The target was RNA polymerase subunit sigma from Bacillales.

Target sequence: MDVIRFTLTPAEEVIYQKFLQDLDEQHLKGLNPVSISKLYVQAQLDKRYNAVYALYTDREGYVQWTKEDDERIPESDRGTIINTLTTYNNIDSGNFIPDGDHNGYIEYEASQNADAKSGFKMVKDEDGIWNVSFMPIQ

Starting binder sequence: PKVTVQVFQNGYIFVKADGRVVLYAGGRPEEFEGLDPEVRKRIVEILRDMLPELPPRLRRRVEKMLEEL

Here is the predicted structure of the unmutated complex.
């Protein structure tokens, strides 16, 4: 059984650490969508949930829940480290597929099942910074 | 037919049969009712295989949907 692994590049690590200090999206300017997704995954692995929330889109019409609602999400809904590594396996090798001017998604293969693909939807803000799309409300 | 399923972290599901998109859904069970039964059965099998890989909230949503299919 192969060990599931996830790493940031040195450049991504520098930006991640700056972002963690103040959660200012301006640190993320210029990052491609795959790099943003890696920061999102790393923040989940580090259990930095305020950083996870800060990576979600704030584009009008796309916000699904507030920061306060996010803070109430129980740990059991956040997934284990193993769950996160499994869910986002191979996302760093994913292909970004644009869908209009400010939407797109990363297509990646988290498992070896050739009939299953994973997608990671993203929304670009007005400054050109890629953010993560919210999950739908049940 | 060759069926592939793509599940997004936001709950959207794309299904292709023989290379053509046959479903683009927000994950509601009624959206699957118009599909060929063989295709629907294959979708269920693929989604069940994917369950361990899904984030907890999405996994529970997909599990609930599968119970209704």
């Amino acid at each position: 059984m192969d060990v599931i692994r996830f790493t940031l590049t040195p450049a991504e690590e520098v930006i991640y650490q700056k972002f963690l200090q103040d959660l200012d999206e301006q640190h993320l300017k210029g990052l491609n969508p795959v790099s943003i997704s890696k920061l999102y995954v790393q923040a989940q692995l580090d259990k930095r949930y305020n950083a996870v929330y800060a990576l979600y889109t704030d584009r009008e019409g796309y916000v699904q829940w507030t920061k306060e609602d996010d803070e109430r999400i129980p740990e059991s809904d956040r997934g284990t480290i193993i769950n996160t590594l499994t869910t986002y396996n191979n996302i760093d090798s994913g292909n970004f597929i644009p869908d209009g001017d400010h939407n797109g998604y990363i297509e990646y293969e988290a498992s070896q099942n050739a009939d299953a693909k994973s997608g990671f939807k993203m929304v670009k803000d007005e400054d050109g910074i890629w953010n993560v799309s919210f999950m739908p409300i049940q | 037919p060759k069926v592939t399923v793509q599940v997004f972290q936001n709950g959207y599901i794309f299904v292709k049969a023989d290379g053509r998109v046959v479903l683009y859904a927000g994950g509601r069970p009624e959206e699957f009712e118009g599909l060929d039964p063989e295709v629907r059965k294959r979708i269920v099998e693929i989604l069940r295989d994917m369950l361990p890989e899904l984030p907890p909230r999405l996994r529970r949503r997909v599990e609930k949907m599968l119970e209704e299919l």

All structures, and all judgments of whether binding rose, fell or held, were computed rather than measured.

## Mutant 1: positions 53 and 55

The binder was changed by E53→Y + P55→M, and what followed was a large predicted enhancement of binding. In this loop, Y53 gave up the glutamate's hydrogen bonds to target T87 and S111 but packed against A110 as well as T86 and S111. Proline had touched only target T87, whereas the longer methionine also reached N83 and Y88. Broader packing probably helped, though neither replacement could be credited alone. This became the working design.

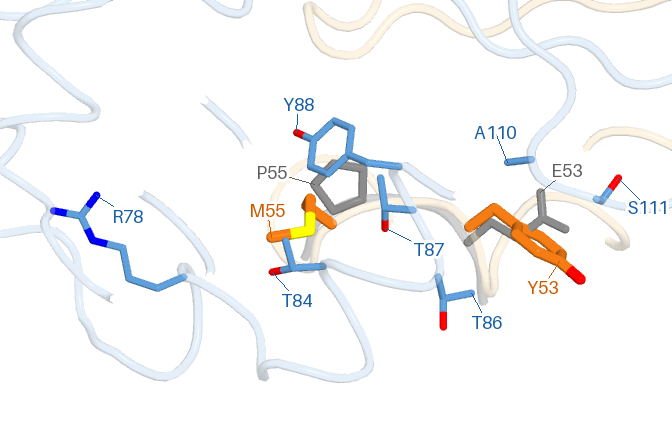
E53→Y + P55→M near target T86, T87, Y88, A110 and S111, with old side chains gray, new ones orange and target residues blue. Here and below, any dashes link polar atoms that lie close in one sampled model; some don't hold up in repeat predictions, and the text doesn't count them.

## Mutant 2: two glycines

The G11→M + G26→N mutant was predicted to bind far less strongly than the working design. Binder G11, in strand 2, had grazed target P136, while loop residue G26 had no lasting contact. The mutant could not be placed reliably on the target. One or both sites may have needed glycine's small size or backbone freedom.

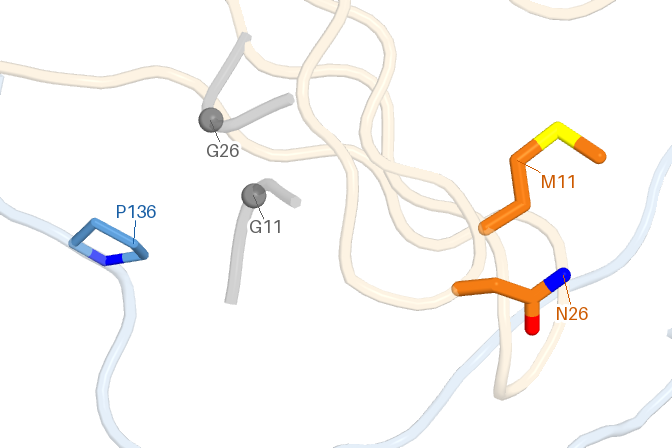
G11→M + G26→N laid onto the earlier design's pose, with target P136.

## Mutant 3: positions 10, 27 and 43

With N10→D + G27→P + I43→A on the binder, computed affinity increased. Binder D10 still lay against target K121, but its negative charge now allowed a salt bridge, and it also touched M135. In another loop, P27 gained packing against target I137, while A43 in helix 2 stayed out of contact. These gains apparently outweighed the contacts that binder M55 and P56 lost with target Y88 and D77, respectively. All three replacements were carried forward.

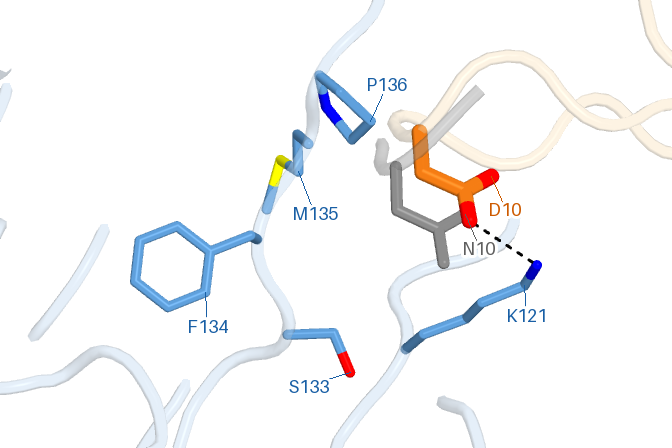
N10→D beside target K121 and S133 through P136.

## Mutant 4: position 7

In modelled binding, the V7→S mutant was severely impaired. Serine kept the backbone hydrogen bonds joining binder strand 1 to target K117 and G119, but nearby Q6 lost packing on target S118, and Q9 lost target T87 and Y108. Valine favors a strand conformation more than serine does, so it may have held these neighbors in place.

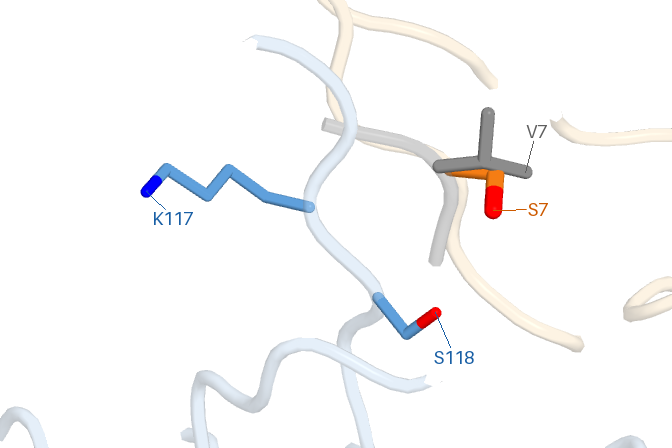
V7→S beside target K117 and S118.

## Mutant 5: position 12

When the binder took on Y12→D, its predicted engagement with the target was preserved. The strand 2 tyrosine had only brushed target K121. Aspartate formed a salt bridge with that lysine, but binder Y24 lost its hydrogen bond to it, suggesting an even trade. The working design kept Y12.

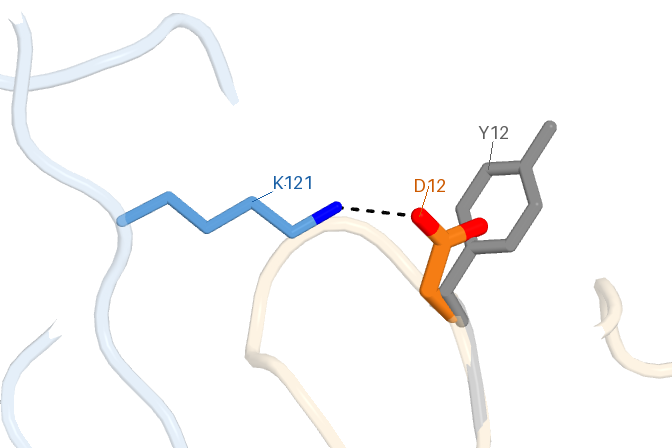
Y12→D beside target K121.

## Mutant 6: position 14

The replacement F14→E brought a predicted enhancement of binding. Phenylalanine, in strand 2, had made marginal contact with target Y105, and glutamate found no steady partner. Elsewhere, binder R57 gained packing on target I137, and binder Q9 lost packing on target T87. These contacts did not readily explain the improvement. E14 joined the working design.

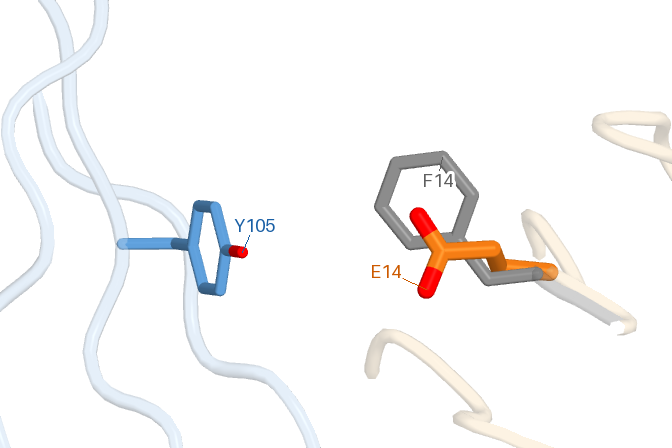
F14→E with target Y105.

## Mutant 7: positions 10 and 54

In the model, D10→E + L54→S seemed to bind about as strongly as the working design. Glutamate preserved the salt bridge to target K121 and the packing on M135, suggesting that either acid suited this loop position. Binder S54 made a backbone hydrogen bond to target T87, which leucine had scarcely touched. Neither replacement was kept.

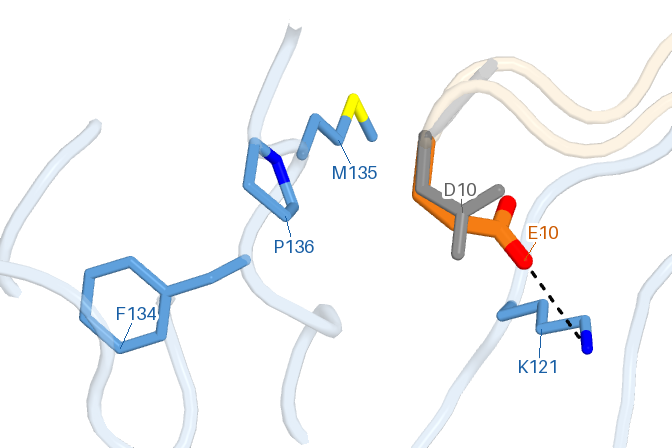
D10→E near target K121, F134, M135 and P136.

## Mutant 8: position 57

With R57→K in binder helix 3, computed affinity roughly matched that of the working design. Lysine retained the positive charge and the packing on target I137 but no longer reached Q138. Binder R60 lost its salt bridge to target D77, while binder P56 gained contact with target N83. Arginine was retained.

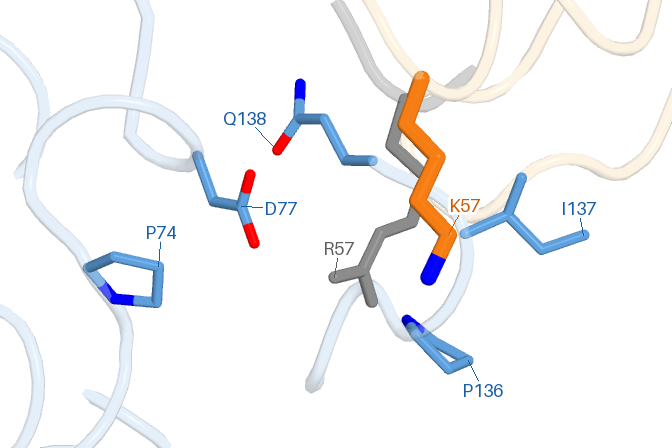
R57→K near target D77, I137 and Q138.

## Mutant 9: positions 5, 10 and 53

As for predicted binding, the V5→W + D10→A + Y53→V mutant was greatly impaired. Binder V5 had paired with the backbone of target D115 and K117, D10 had bridged to target K121, and Y53 had covered target T86, A110 and S111. No reliable pose emerged, so the effects of added bulk, lost charge and a smaller loop residue could not be separated.

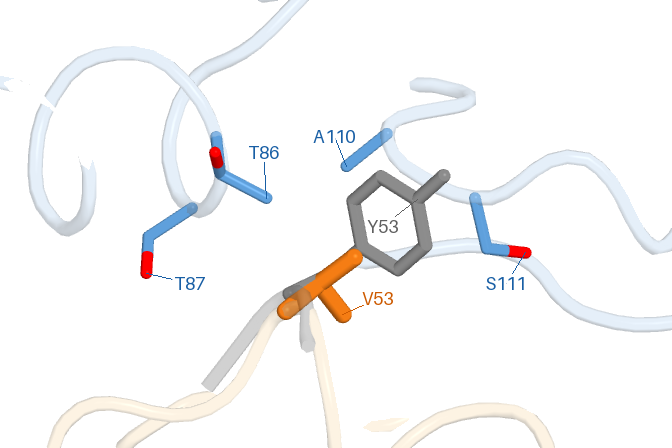
Y53→V with target T86, T87, A110 and S111.

## Mutant 10: position 53

Once the binder carried Y53→N, its engagement was expected to remain about the same. Asparagine still rested against target A110 and S111, and its amide exchanged packing on T86 for a hydrogen bond to that residue's backbone. An aromatic ring thus appeared dispensable here, although the working design kept tyrosine.

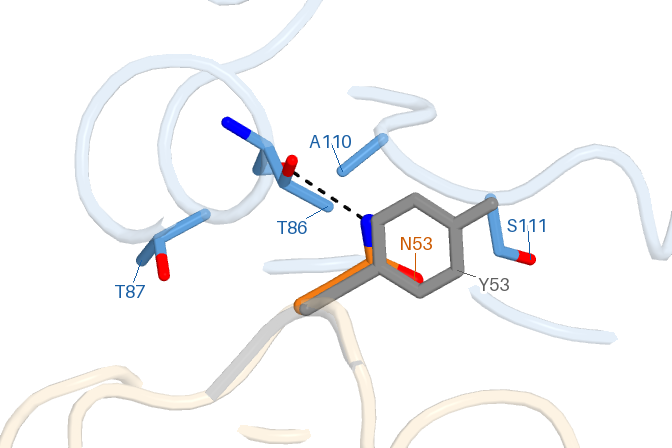
Y53→N beside target T86, T87, A110 and S111.

## Mutant 11: position 5

The binder was changed by V5→D, and severe impairment of predicted binding followed. Valine had paired with target D115 and K117 through its backbone, whereas the mutant had no dependable pose. Aspartate is a poor strand former and may also have been repelled by target D115.

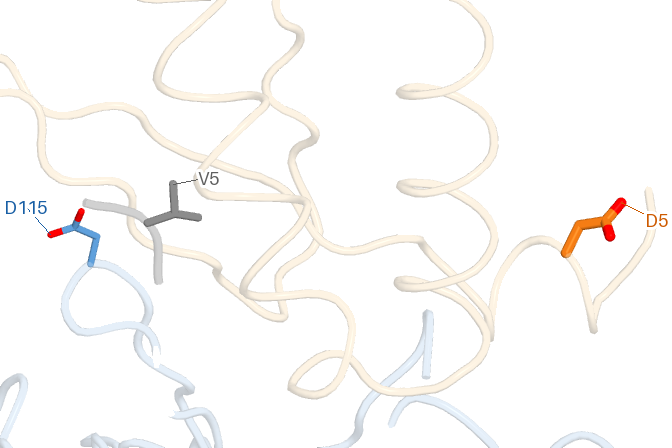
V5→D laid onto the earlier design's pose, beside target D115.

## Mutant 12: positions 3, 10 and 42

The V3→A + D10→N + R42→I mutant appeared by computation to bind less strongly than the working design. Binder position 3 only grazed target D115 with either side chain. N10 lost the salt bridge to target K121 and the packing on M135, while I42 in helix 2 lost arginine's salt bridge to target D115. The missing charge pairs were a plausible cause, though their shares were unknown.

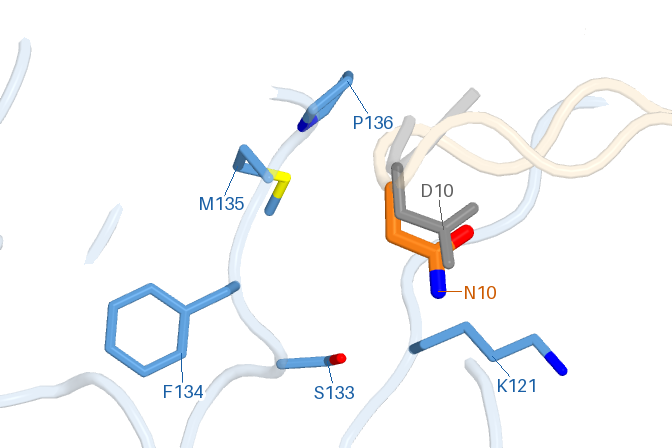
D10→N near target K121 and S133 through P136.

## Mutant 13: positions 1 and 6

With P1→M + Q6→M, predicted affinity stayed level with the working design. Binder position 1 remained out of contact. In strand 1, M6 lost glutamine's hydrogen bond to the backbone of target S118 but extended its packing to Y105, E107 and G119, perhaps in compensation. The pair was not adopted.

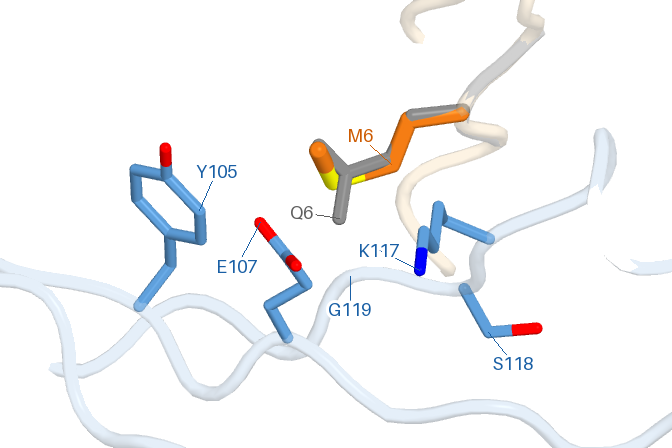
Q6→M beside target Y105, E107 and K117 through G119.

## Mutant 14: positions 7 and 55

In computed binding, the V7→I + M55→Y mutant was impaired. Binder I7 maintained the backbone bonds to target K117 and G119. Y55 gave up methionine's packing on target N83, T87 and Q138 for hydrogen bonds to T87 and M135 and packing on M135. The rigid ring may have fitted less well than flexible methionine, but isoleucine's extra bulk could not be ruled out.

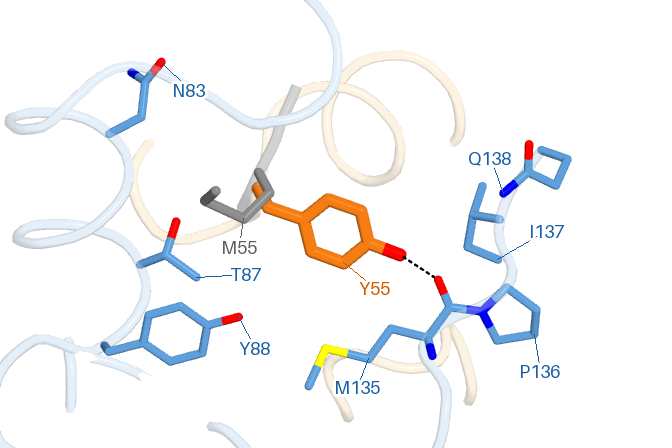
M55→Y among target N83, T87, Y88 and M135 through Q138.

## Mutant 15: positions 2 and 53

When the binder took on K2→A + Y53→F, its modelled engagement was preserved. Alanine removed only a glancing contact with target D115. Phenylalanine covered target T86, A110 and S111 as tyrosine had, suggesting that the hydroxyl contributed little. The working design stayed as it was.

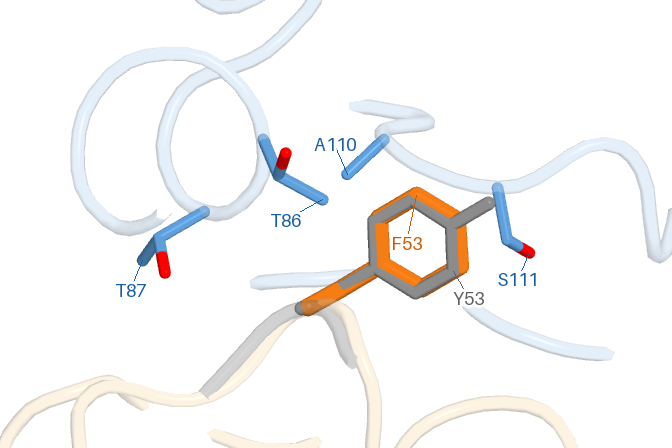
Y53→F near target T86, T87, A110 and S111.

## Mutant 16: three helical sites

Changing the binder by E33→K + A43→V + E67→R had no net effect on predicted binding. These sites, one in each helix, had no persistent target contact before or after, which probably explained why the charge reversals were tolerated. Binder R57 lost its packing on target I137. None of the replacements was retained.

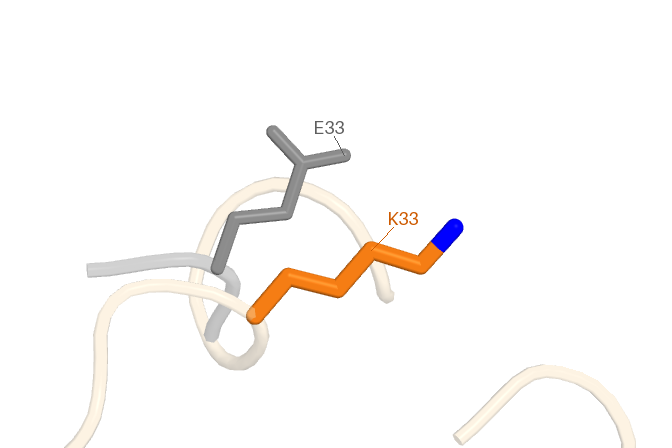
E33→K, with no target residue close enough to be drawn.

## Mutant 17: positions 5, 9 and 10

The V5→K + Q9→I + D10→W mutant was predicted to bind far less strongly than the working design. All three positions left the interface, giving up backbone pairing with target D115, K117 and G119, hydrogen bonds to Y108 and Q138, and the salt bridge to K121. The binder shifted, and its L23 paired with target K117 instead. Losing the strand 1 pairing was the likely cause, but no single replacement could be blamed.

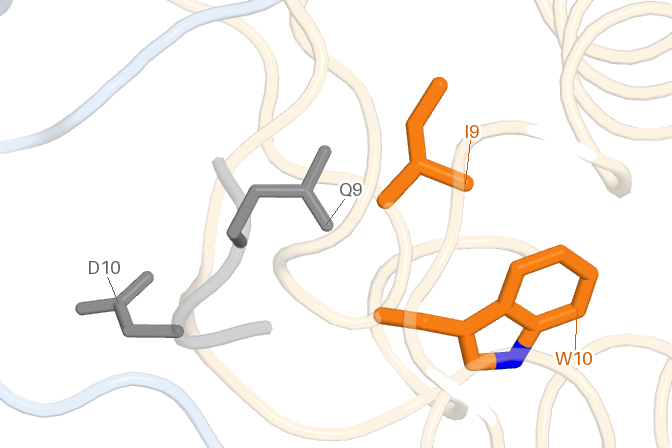
Q9→I + D10→W, with the old binder laid onto the new pose and no target residue close enough to be drawn.

## What the predictions favored

The best design was mutant 6, which carried N10→D + F14→E + G27→P + I43→A + E53→Y + P55→M and was predicted to bind far better than the start.

Its sequence: PKVTVQVFQDGYIEVKADGRVVLYAGPRPEEFEGLDPEVRKRAVEILRDMLPYLMPRLRRRVEKMLEEL

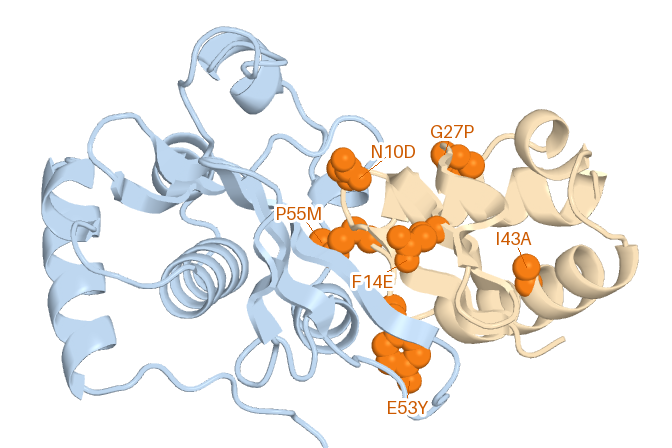
The whole final complex, with the target pale blue, the binder pale orange and side chains that differ from the start as orange spheres.

The predictions favored a binder whose V5, V7 and Q9 paired with the backbone of target D115, K117 and G119, with strand-forming valine preferred at 5 and 7. Around this pairing, the better designs placed an acid at binder position 10 against target K121, and arginine at 42 against target D115. They also had methionine at 55 against target N83, T87 and Q138, and proline at 27 against target I137, although none of these four positions was changed alone. Glutamate was preferred to phenylalanine at binder position 14 for unclear reasons, while position 53 accepted tyrosine, phenylalanine or asparagine.

The clearest things to avoid on the binder were aspartate at 5 and serine at 7. The predictions also disfavored combinations that replaced both G11 and G26, removed the charges at 10 and 42, or enlarged both 7 and 55.